Interviewer: The target is large ribosomal subunit protein uL30 from Mycobacterium kansasii: MSQLRITQVRSTIGARWKQRESLRTLGLRRIRHSVVREDNPQTRGLIAVVRHLVEVESTSVAATGGKTK

The starting minibinder is: QYYLSFAEIADALEILYDRYKEKYKDSGEEDQDAVAYIKKNLDIFRMLANGEDVSKYFKDEEELEEYYEDTYENVVYELNQ

A model of the two together, with the target as the first chain:
Amino acid sequence: MSQLRITQVRSTIGARWKQRESLRTLGLRRIRHSVVREDNPQTRGLIAVVRHLVEVESTSVAATGGKTK
Amino acid sequence: QYYLSFAEIADALEILYDRYKEKYKDSGEEDQDAVAYIKKNLDIFRMLANGEDVSKYFKDEEELEEYYEDTYENVVYELNQ
Repeated sequence: MSQLRITQVRSTIGARWKQRESLRTLGLRRIRHSVVREDNPQTRGLIAVVRHLVEVESTSVAATGGKTK
Repeated sequence: QYYLSFAEIADALEILYDRYKEKYKDSGEEDQDAVAYIKKNLDIFRMLANGEDVSKYFKDEEELEEYYEDTYENVVYELNQ
């Protein structure tokens, strides 16, 4: 299962509602913050709406602080 | 980097509100929504700066602090562009 690290690199000031909603659904609220999400069509669809506001990196599973046990 | 006062953030939001209101003055409803969102945040920070009770907008002080930090970082980035 591959994952994506998605980092917000631009401000939401002046962003449209759909763009703000997509970032919120991804879990992003602040510039320079990152989330790790599953690489699936839903996540890629959200990223497409906000591609100009984020940077995306592929990552291996679960080096984040939010691991399951 | 150091935090700004509530009044300083409100002043910054007013600058951005005026900027985006002019930028989008002939634009459709999606862009007007973006302008209205800036105004909403400006109004909240004016209430904070005036010492008005905002507890009905936030569940607790942690939620308010997160709201402040989110807004601060986006505003400072935008003004430094």

Designer: Every structure and outcome here is computed, not measured.

Interviewer: What does p.Leu16Ile + p.Asp18Asn + p.Glu73Asp do to the binder?

Designer: The start has no reliable pose, so its contacts are unknown. This mutant scores about level with it and cannot be placed either. The start remains the incumbent.

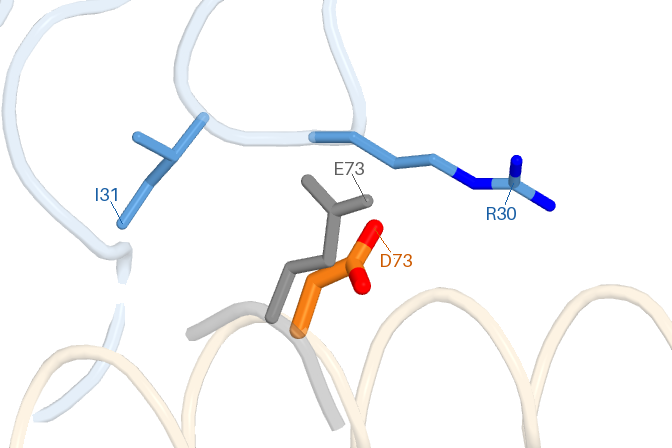
Replacement p.Glu73Asp near target Arg30 and Ile31, with the old side chain gray, the new orange and target residues blue. In every panel, a dashed line is a polar contact in that particular model; the text goes by what most predictions agree on, which may be fewer bonds.

Interviewer: And p.Leu16Ile + p.Asp70Gln + p.Glu73Asp, from that same start?

Designer: A large predicted gain makes this the incumbent. Binder Ile16 rests against target Ile13, Asp73 forms a salt bridge with target Arg30, and Gln70 lies against target Arg29, hydrogen-bonding to its backbone. Comparison with the previous mutant suggests Gln70 matters, though position 18 differs too.

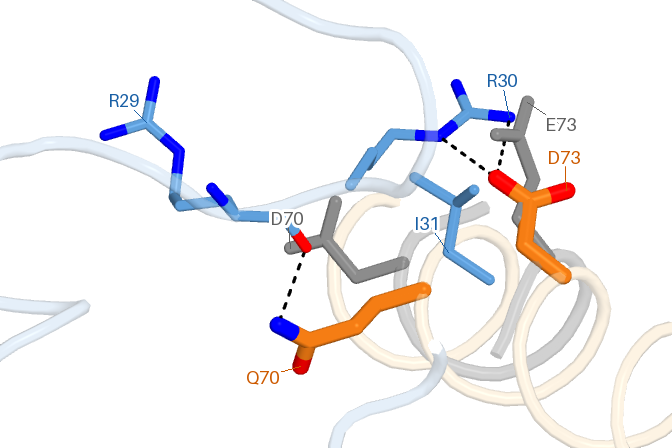
Replacements p.Asp70Gln + p.Glu73Asp beside target Arg29, Arg30 and Ile31.

Interviewer: What about p.Asp31Lys + p.Glu69Leu?

Designer: The old acids pair with target Arg16 and Arg30, respectively. The mutant scores far above the incumbent and succeeds it. Leu69 packs against target Arg30, plausibly suiting arginine's hydrocarbon stem, while Lys31 puts a like charge near target Arg16. Binder Tyr24 gains packing and a backbone hydrogen bond at target Gly14, and Asp33 loses its bond to target Trp17. Neither replacement can be credited alone.

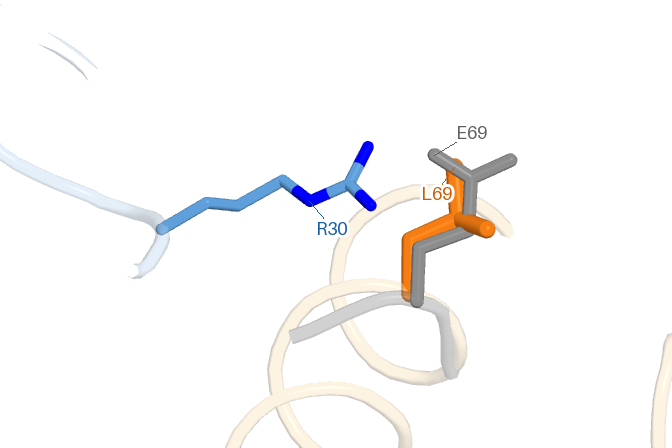
Replacement p.Glu69Leu beside target Arg30.

Interviewer: How does p.Tyr20Val + p.Tyr37Gln fare?

Designer: Tyr20, in helix 1, covers target Ile13 and Gly14 and bonds to the former's backbone; Tyr37, in helix 2, leans on target Arg20. The predicted loss is large, with no dependable pose. The smaller side chains probably cannot match the rings' coverage.

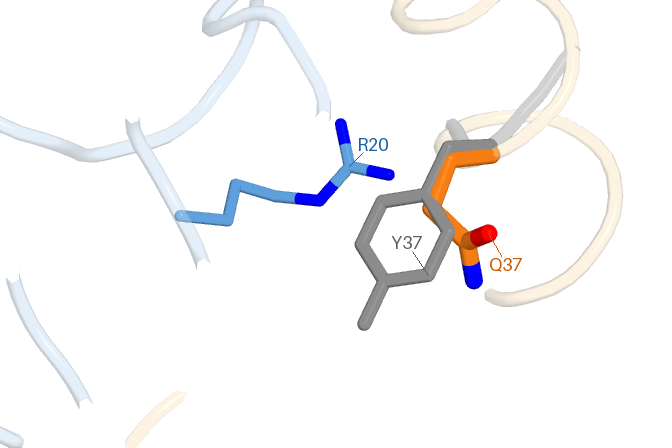
Replacement p.Tyr37Gln overlaid on the incumbent's pose, near target Arg20.

Interviewer: And p.Asp73Asn + p.Tyr77Ala, in helix 3?

Designer: Asp73 pairs with target Arg30, and Tyr77 spans target Arg10, Ser11 and Ile31. This scores far below the incumbent and has no clear placement. Removing the charge, the ring or both could be responsible.

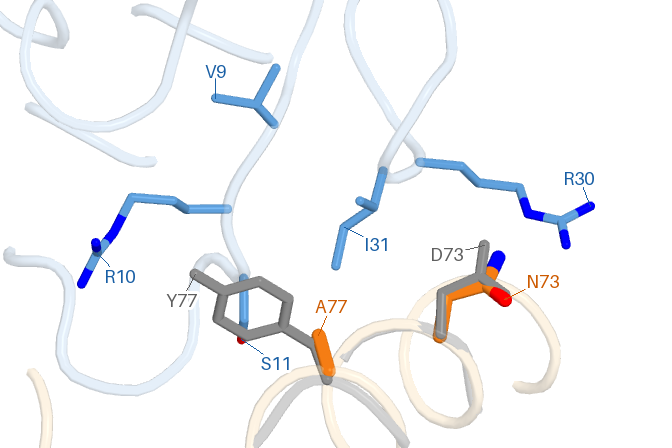
Replacements p.Asp73Asn + p.Tyr77Ala overlaid on the incumbent's pose, near target Arg10, Ser11, Arg30 and Ile31.

Interviewer: What happens with p.Tyr20Val + p.Asp73Glu?

Designer: Tyr20 holds target Ile13 and Gly14, and Asp73 holds target Arg30. The result is a large predicted loss. Glu73 keeps the salt bridge and bonds to the backbone of target Ile31, but Val20 only grazes target Ile13, which binder Ile38 also leaves. Lost packing seems to outweigh the new hydrogen bonds, including others to target Thr12 and Trp17.

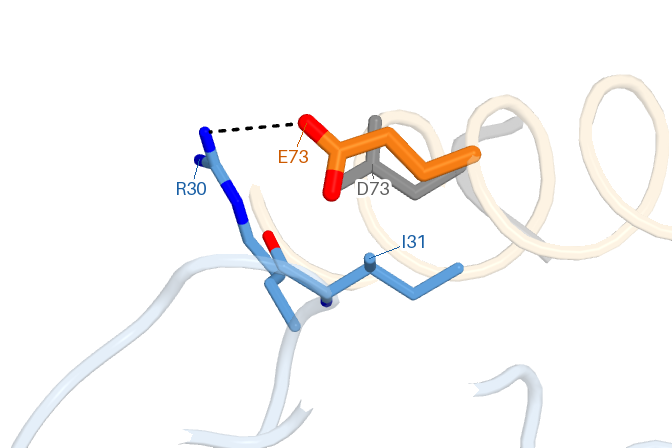
Replacement p.Asp73Glu beside target Arg30 and Ile31.

Interviewer: And p.Gln70Asp + p.Asp73Glu?

Designer: Gln70 bonds to the backbone of target Arg29, beside the Asp73 salt bridge. The mutant falls far below the incumbent, without a trustworthy pose. Glu73 allows a pose in the previous mutant, so suspicion falls on Asp70, which lacks glutamine's reach and hydrogen-bond donor.

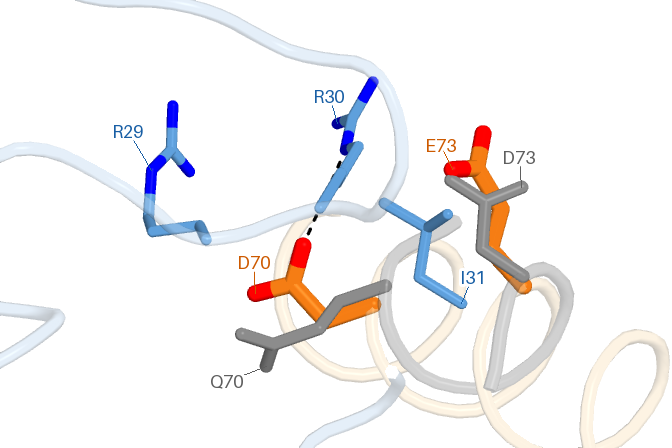
Replacements p.Gln70Asp + p.Asp73Glu beside target Arg29, Arg30 and Ile31.

Interviewer: What of p.Asp33Asn + p.Gln70His + p.Tyr77His?

Designer: Asp33 just brushes target Trp17 and Arg20, Gln70 meets target Arg29, and Tyr77 covers target Arg10, Ser11 and Ile31. A large predicted loss follows, and the pose becomes uncertain. Histidine may fit poorly at either site, but the effects cannot be separated.

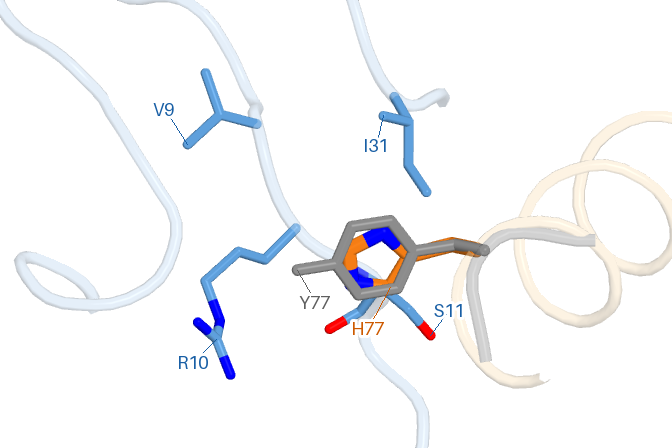
Replacement p.Tyr77His overlaid on the incumbent's pose, near target Val9, Arg10, Ser11 and Ile31.

Interviewer: How about p.Lys31Glu + p.Ile38Ser + p.Glu78Leu?

Designer: Lys31 sits near target Arg16. Binder Ile38 and Glu78 touch target Ile13, and Glu78 hydrogen-bonds to target Ser11. This scores far below the incumbent, with no settled pose. Any relief of charge repulsion apparently cannot offset removing a hydrophobic contact and a polar partner.

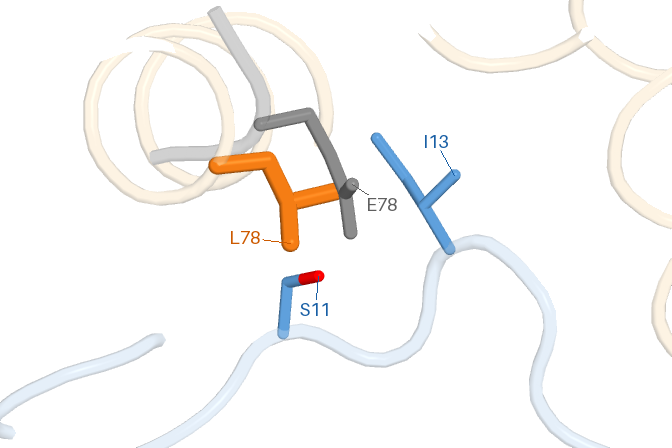
Replacement p.Glu78Leu beside target Ser11 and Ile13.

Interviewer: And p.Tyr37Glu + p.Gln70Glu?

Designer: The old residues lie against target Arg20 and Arg29, respectively. The predicted loss is large, leaving no credible placement. Acids might seem natural partners for arginines, but these sites may depend on ring packing and an amide's backbone bond.

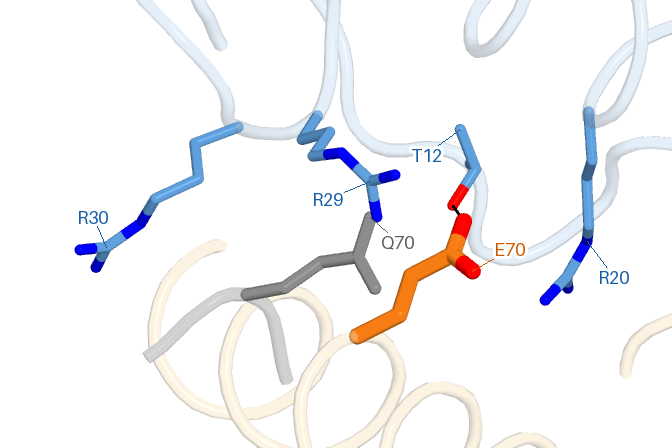
Replacement p.Gln70Glu with target Thr12, Arg20, Arg29 and Arg30.

Interviewer: What does p.Leu69Lys + p.Tyr77Gln give?

Designer: Leu69 touches target Arg30, and Tyr77 covers target Arg10, Ser11 and Ile31. The mutant lands far below the incumbent and cannot be placed reliably. Lysine may repel the arginine, while glutamine lacks tyrosine's broad face.

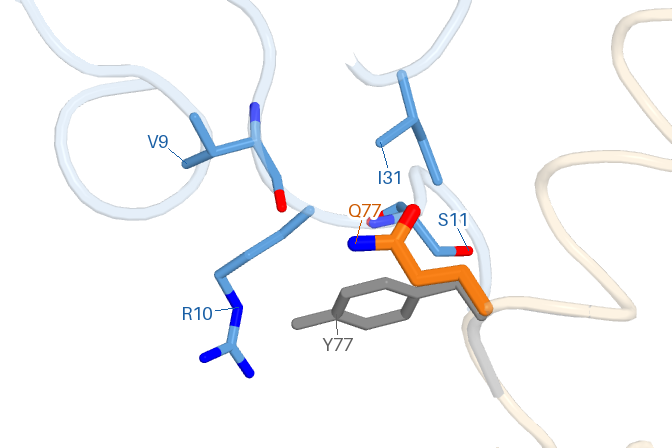
Replacement p.Tyr77Gln overlaid on the incumbent's pose, near target Val9, Arg10, Ser11 and Ile31.

Interviewer: And p.Asp33Glu + p.Glu66Asp?

Designer: Asp33 hardly reaches target Trp17 and Arg20, while Glu66 pairs with target Arg29. This is a predicted gain and becomes the incumbent. Glu33 packs against target Trp17, bonds to its backbone and forms a salt bridge with target Arg20; Asp66 keeps the existing pairing. The extra reach at 33 is the likelier cause, though it is not isolated.

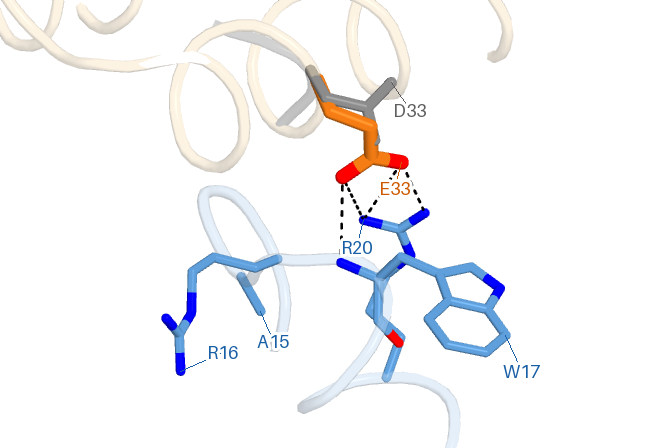
Replacement p.Asp33Glu beside target Ala15, Arg16, Trp17 and Arg20.

Interviewer: What about p.Glu30Ile + p.Ala34Met, in helix 2?

Designer: Glu30 packs and pairs with target Arg16, and Ala34 sits against target Gly14. The mutant scores far below the incumbent. Both positions still pack, but the salt bridge goes, as do the bonds from binder Tyr20 and Tyr24 to the target backbone. Despite new contacts elsewhere, methionine's bulk may push that loop away from the tyrosines.

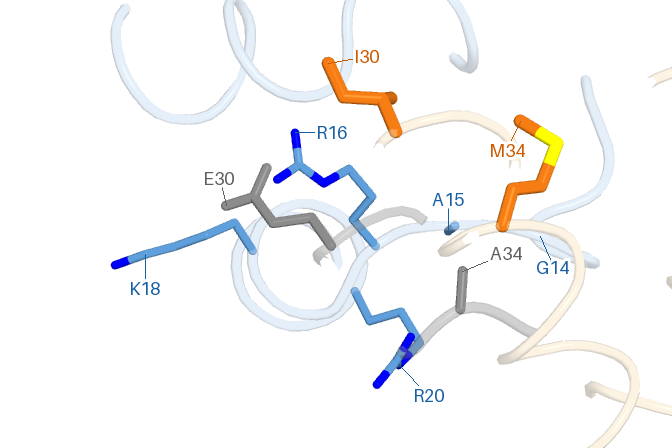
Replacements p.Glu30Ile + p.Ala34Met near target Gly14, Ala15 and Arg16.

Interviewer: How does p.Leu69Arg + p.Tyr77Phe + p.Glu78Gln do?

Designer: Leu69 meets target Arg30, while Tyr77 and Glu78 both contact target Ser11 and nearby residues. It brings a large predicted loss and an unresolved pose. Arginine facing arginine is a plausible cause, but the missing hydroxyl or acid could also matter.

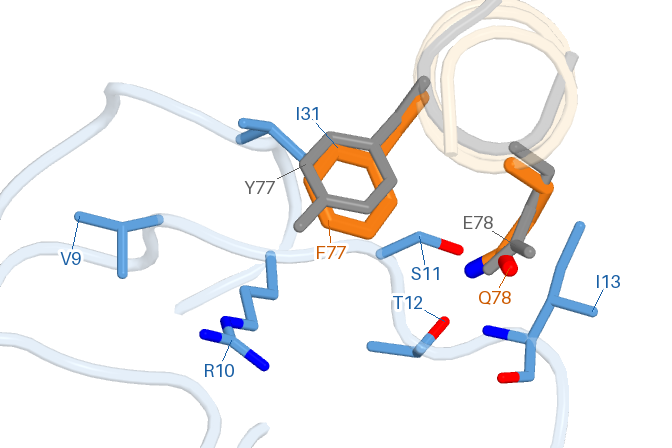
Replacements p.Tyr77Phe + p.Glu78Gln overlaid on the incumbent's pose, near target Arg10, Ser11, Ile13 and Ile31.

Interviewer: And p.Glu33Trp + p.Tyr37Phe?

Designer: Glu33 engages target Trp17 and Arg20, and Tyr37 rests on that same arginine. This scores below the incumbent. Phe37 keeps its packing and Trp33 spreads over target Arg16, Trp17 and Arg20, but that surface probably fails to repay the lost salt bridge and backbone bond.

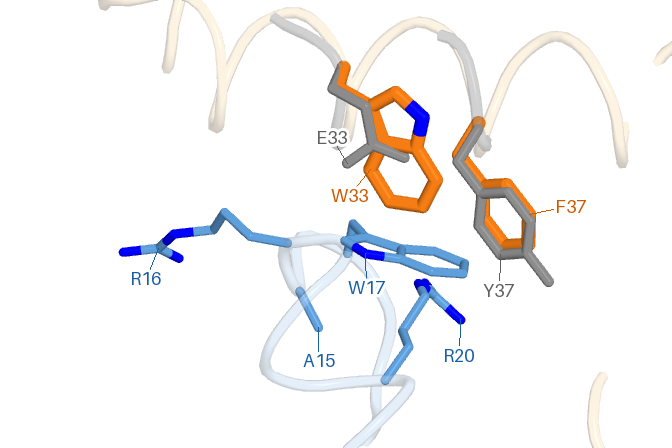
Replacements p.Glu33Trp + p.Tyr37Phe beside target Ala15, Arg16, Trp17 and Arg20.

Interviewer: What comes of p.Ile38Thr + p.Tyr77Asn?

Designer: Ile38 contacts target Ile13, and Tyr77 lies across target Arg10, Ser11 and Ile31. The predicted loss is large, and no firm pose emerges. Both replacements are smaller and more polar, which likely weakens packing.

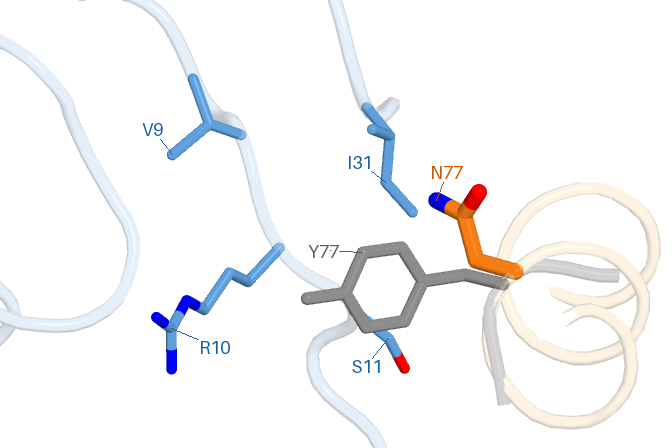
Replacement p.Tyr77Asn overlaid on the incumbent's pose, near target Val9, Arg10, Ser11 and Ile31.

Interviewer: And p.Tyr20Phe + p.Ala34Val?

Designer: Both old residues touch target Gly14, and Tyr20 bonds to the backbone of target Ile13. The mutant scores far below the incumbent. Phe20 retains the packing without the bond, and Val34 additionally touches target Arg16. Binder Tyr24 loses target Gly14, although binder Asn74 gains hydrogen bonds. The missing hydroxyl, added bulk or both may disturb the fit around this loop.

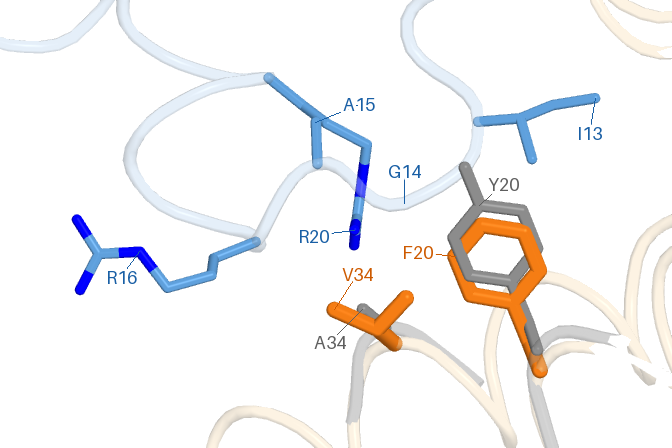
Replacements p.Tyr20Phe + p.Ala34Val near target Ile13, Gly14 and Arg16.

Interviewer: Which design is best overall?

Designer: The one carrying p.Leu16Ile + p.Asp31Lys + p.Asp33Glu + p.Glu66Asp + p.Glu69Leu + p.Asp70Gln + p.Glu73Asp. It scores far above the start, with a confidently predicted interface: QYYLSFAEIADALEIIYDRYKEKYKDSGEEKQEAVAYIKKNLDIFRMLANGEDVSKYFKDEEELEDYYLQTYDNVVYELNQ

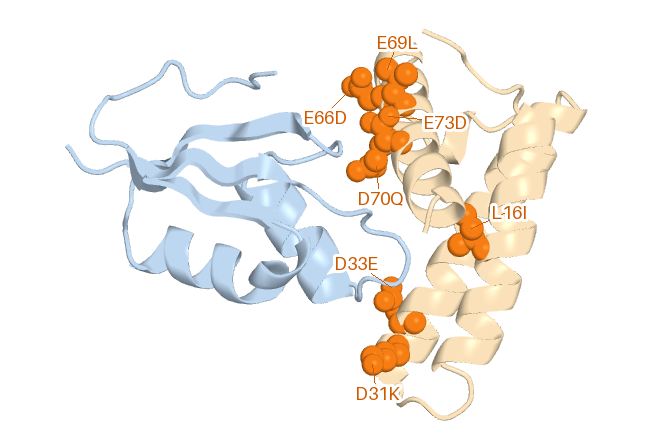
The final complex, with the target pale blue, the binder pale orange and side chains differing from the start as orange spheres.

Interviewer: What does this target want from a binder?

Designer: The predictions favor a close fit around target Ile13 and Gly14, made by the binder's hydrophobic Ile16 and Ile38, small Ala34, and Tyr20 and Tyr24 bonding to the backbone. Around target Ser11, they favor broad packing from binder Tyr77 and hydrogen bonds from Asn74 and Glu78.

Acids at binder positions 30, 33, 66 and 73 pair with target Arg16, Arg20, Arg29 and Arg30, respectively, with glutamate's length apparently useful at 33. Alongside them, binder Tyr37, Leu69 and Gln70 supply uncharged packing, and Gln70 adds a backbone bond.

Because the replacements come in groups, each warning is an inference, but the predictions argue against shrinking the interface tyrosines, enlarging binder position 34, making 38 polar, or putting positive charge at 69 or an acid at 70.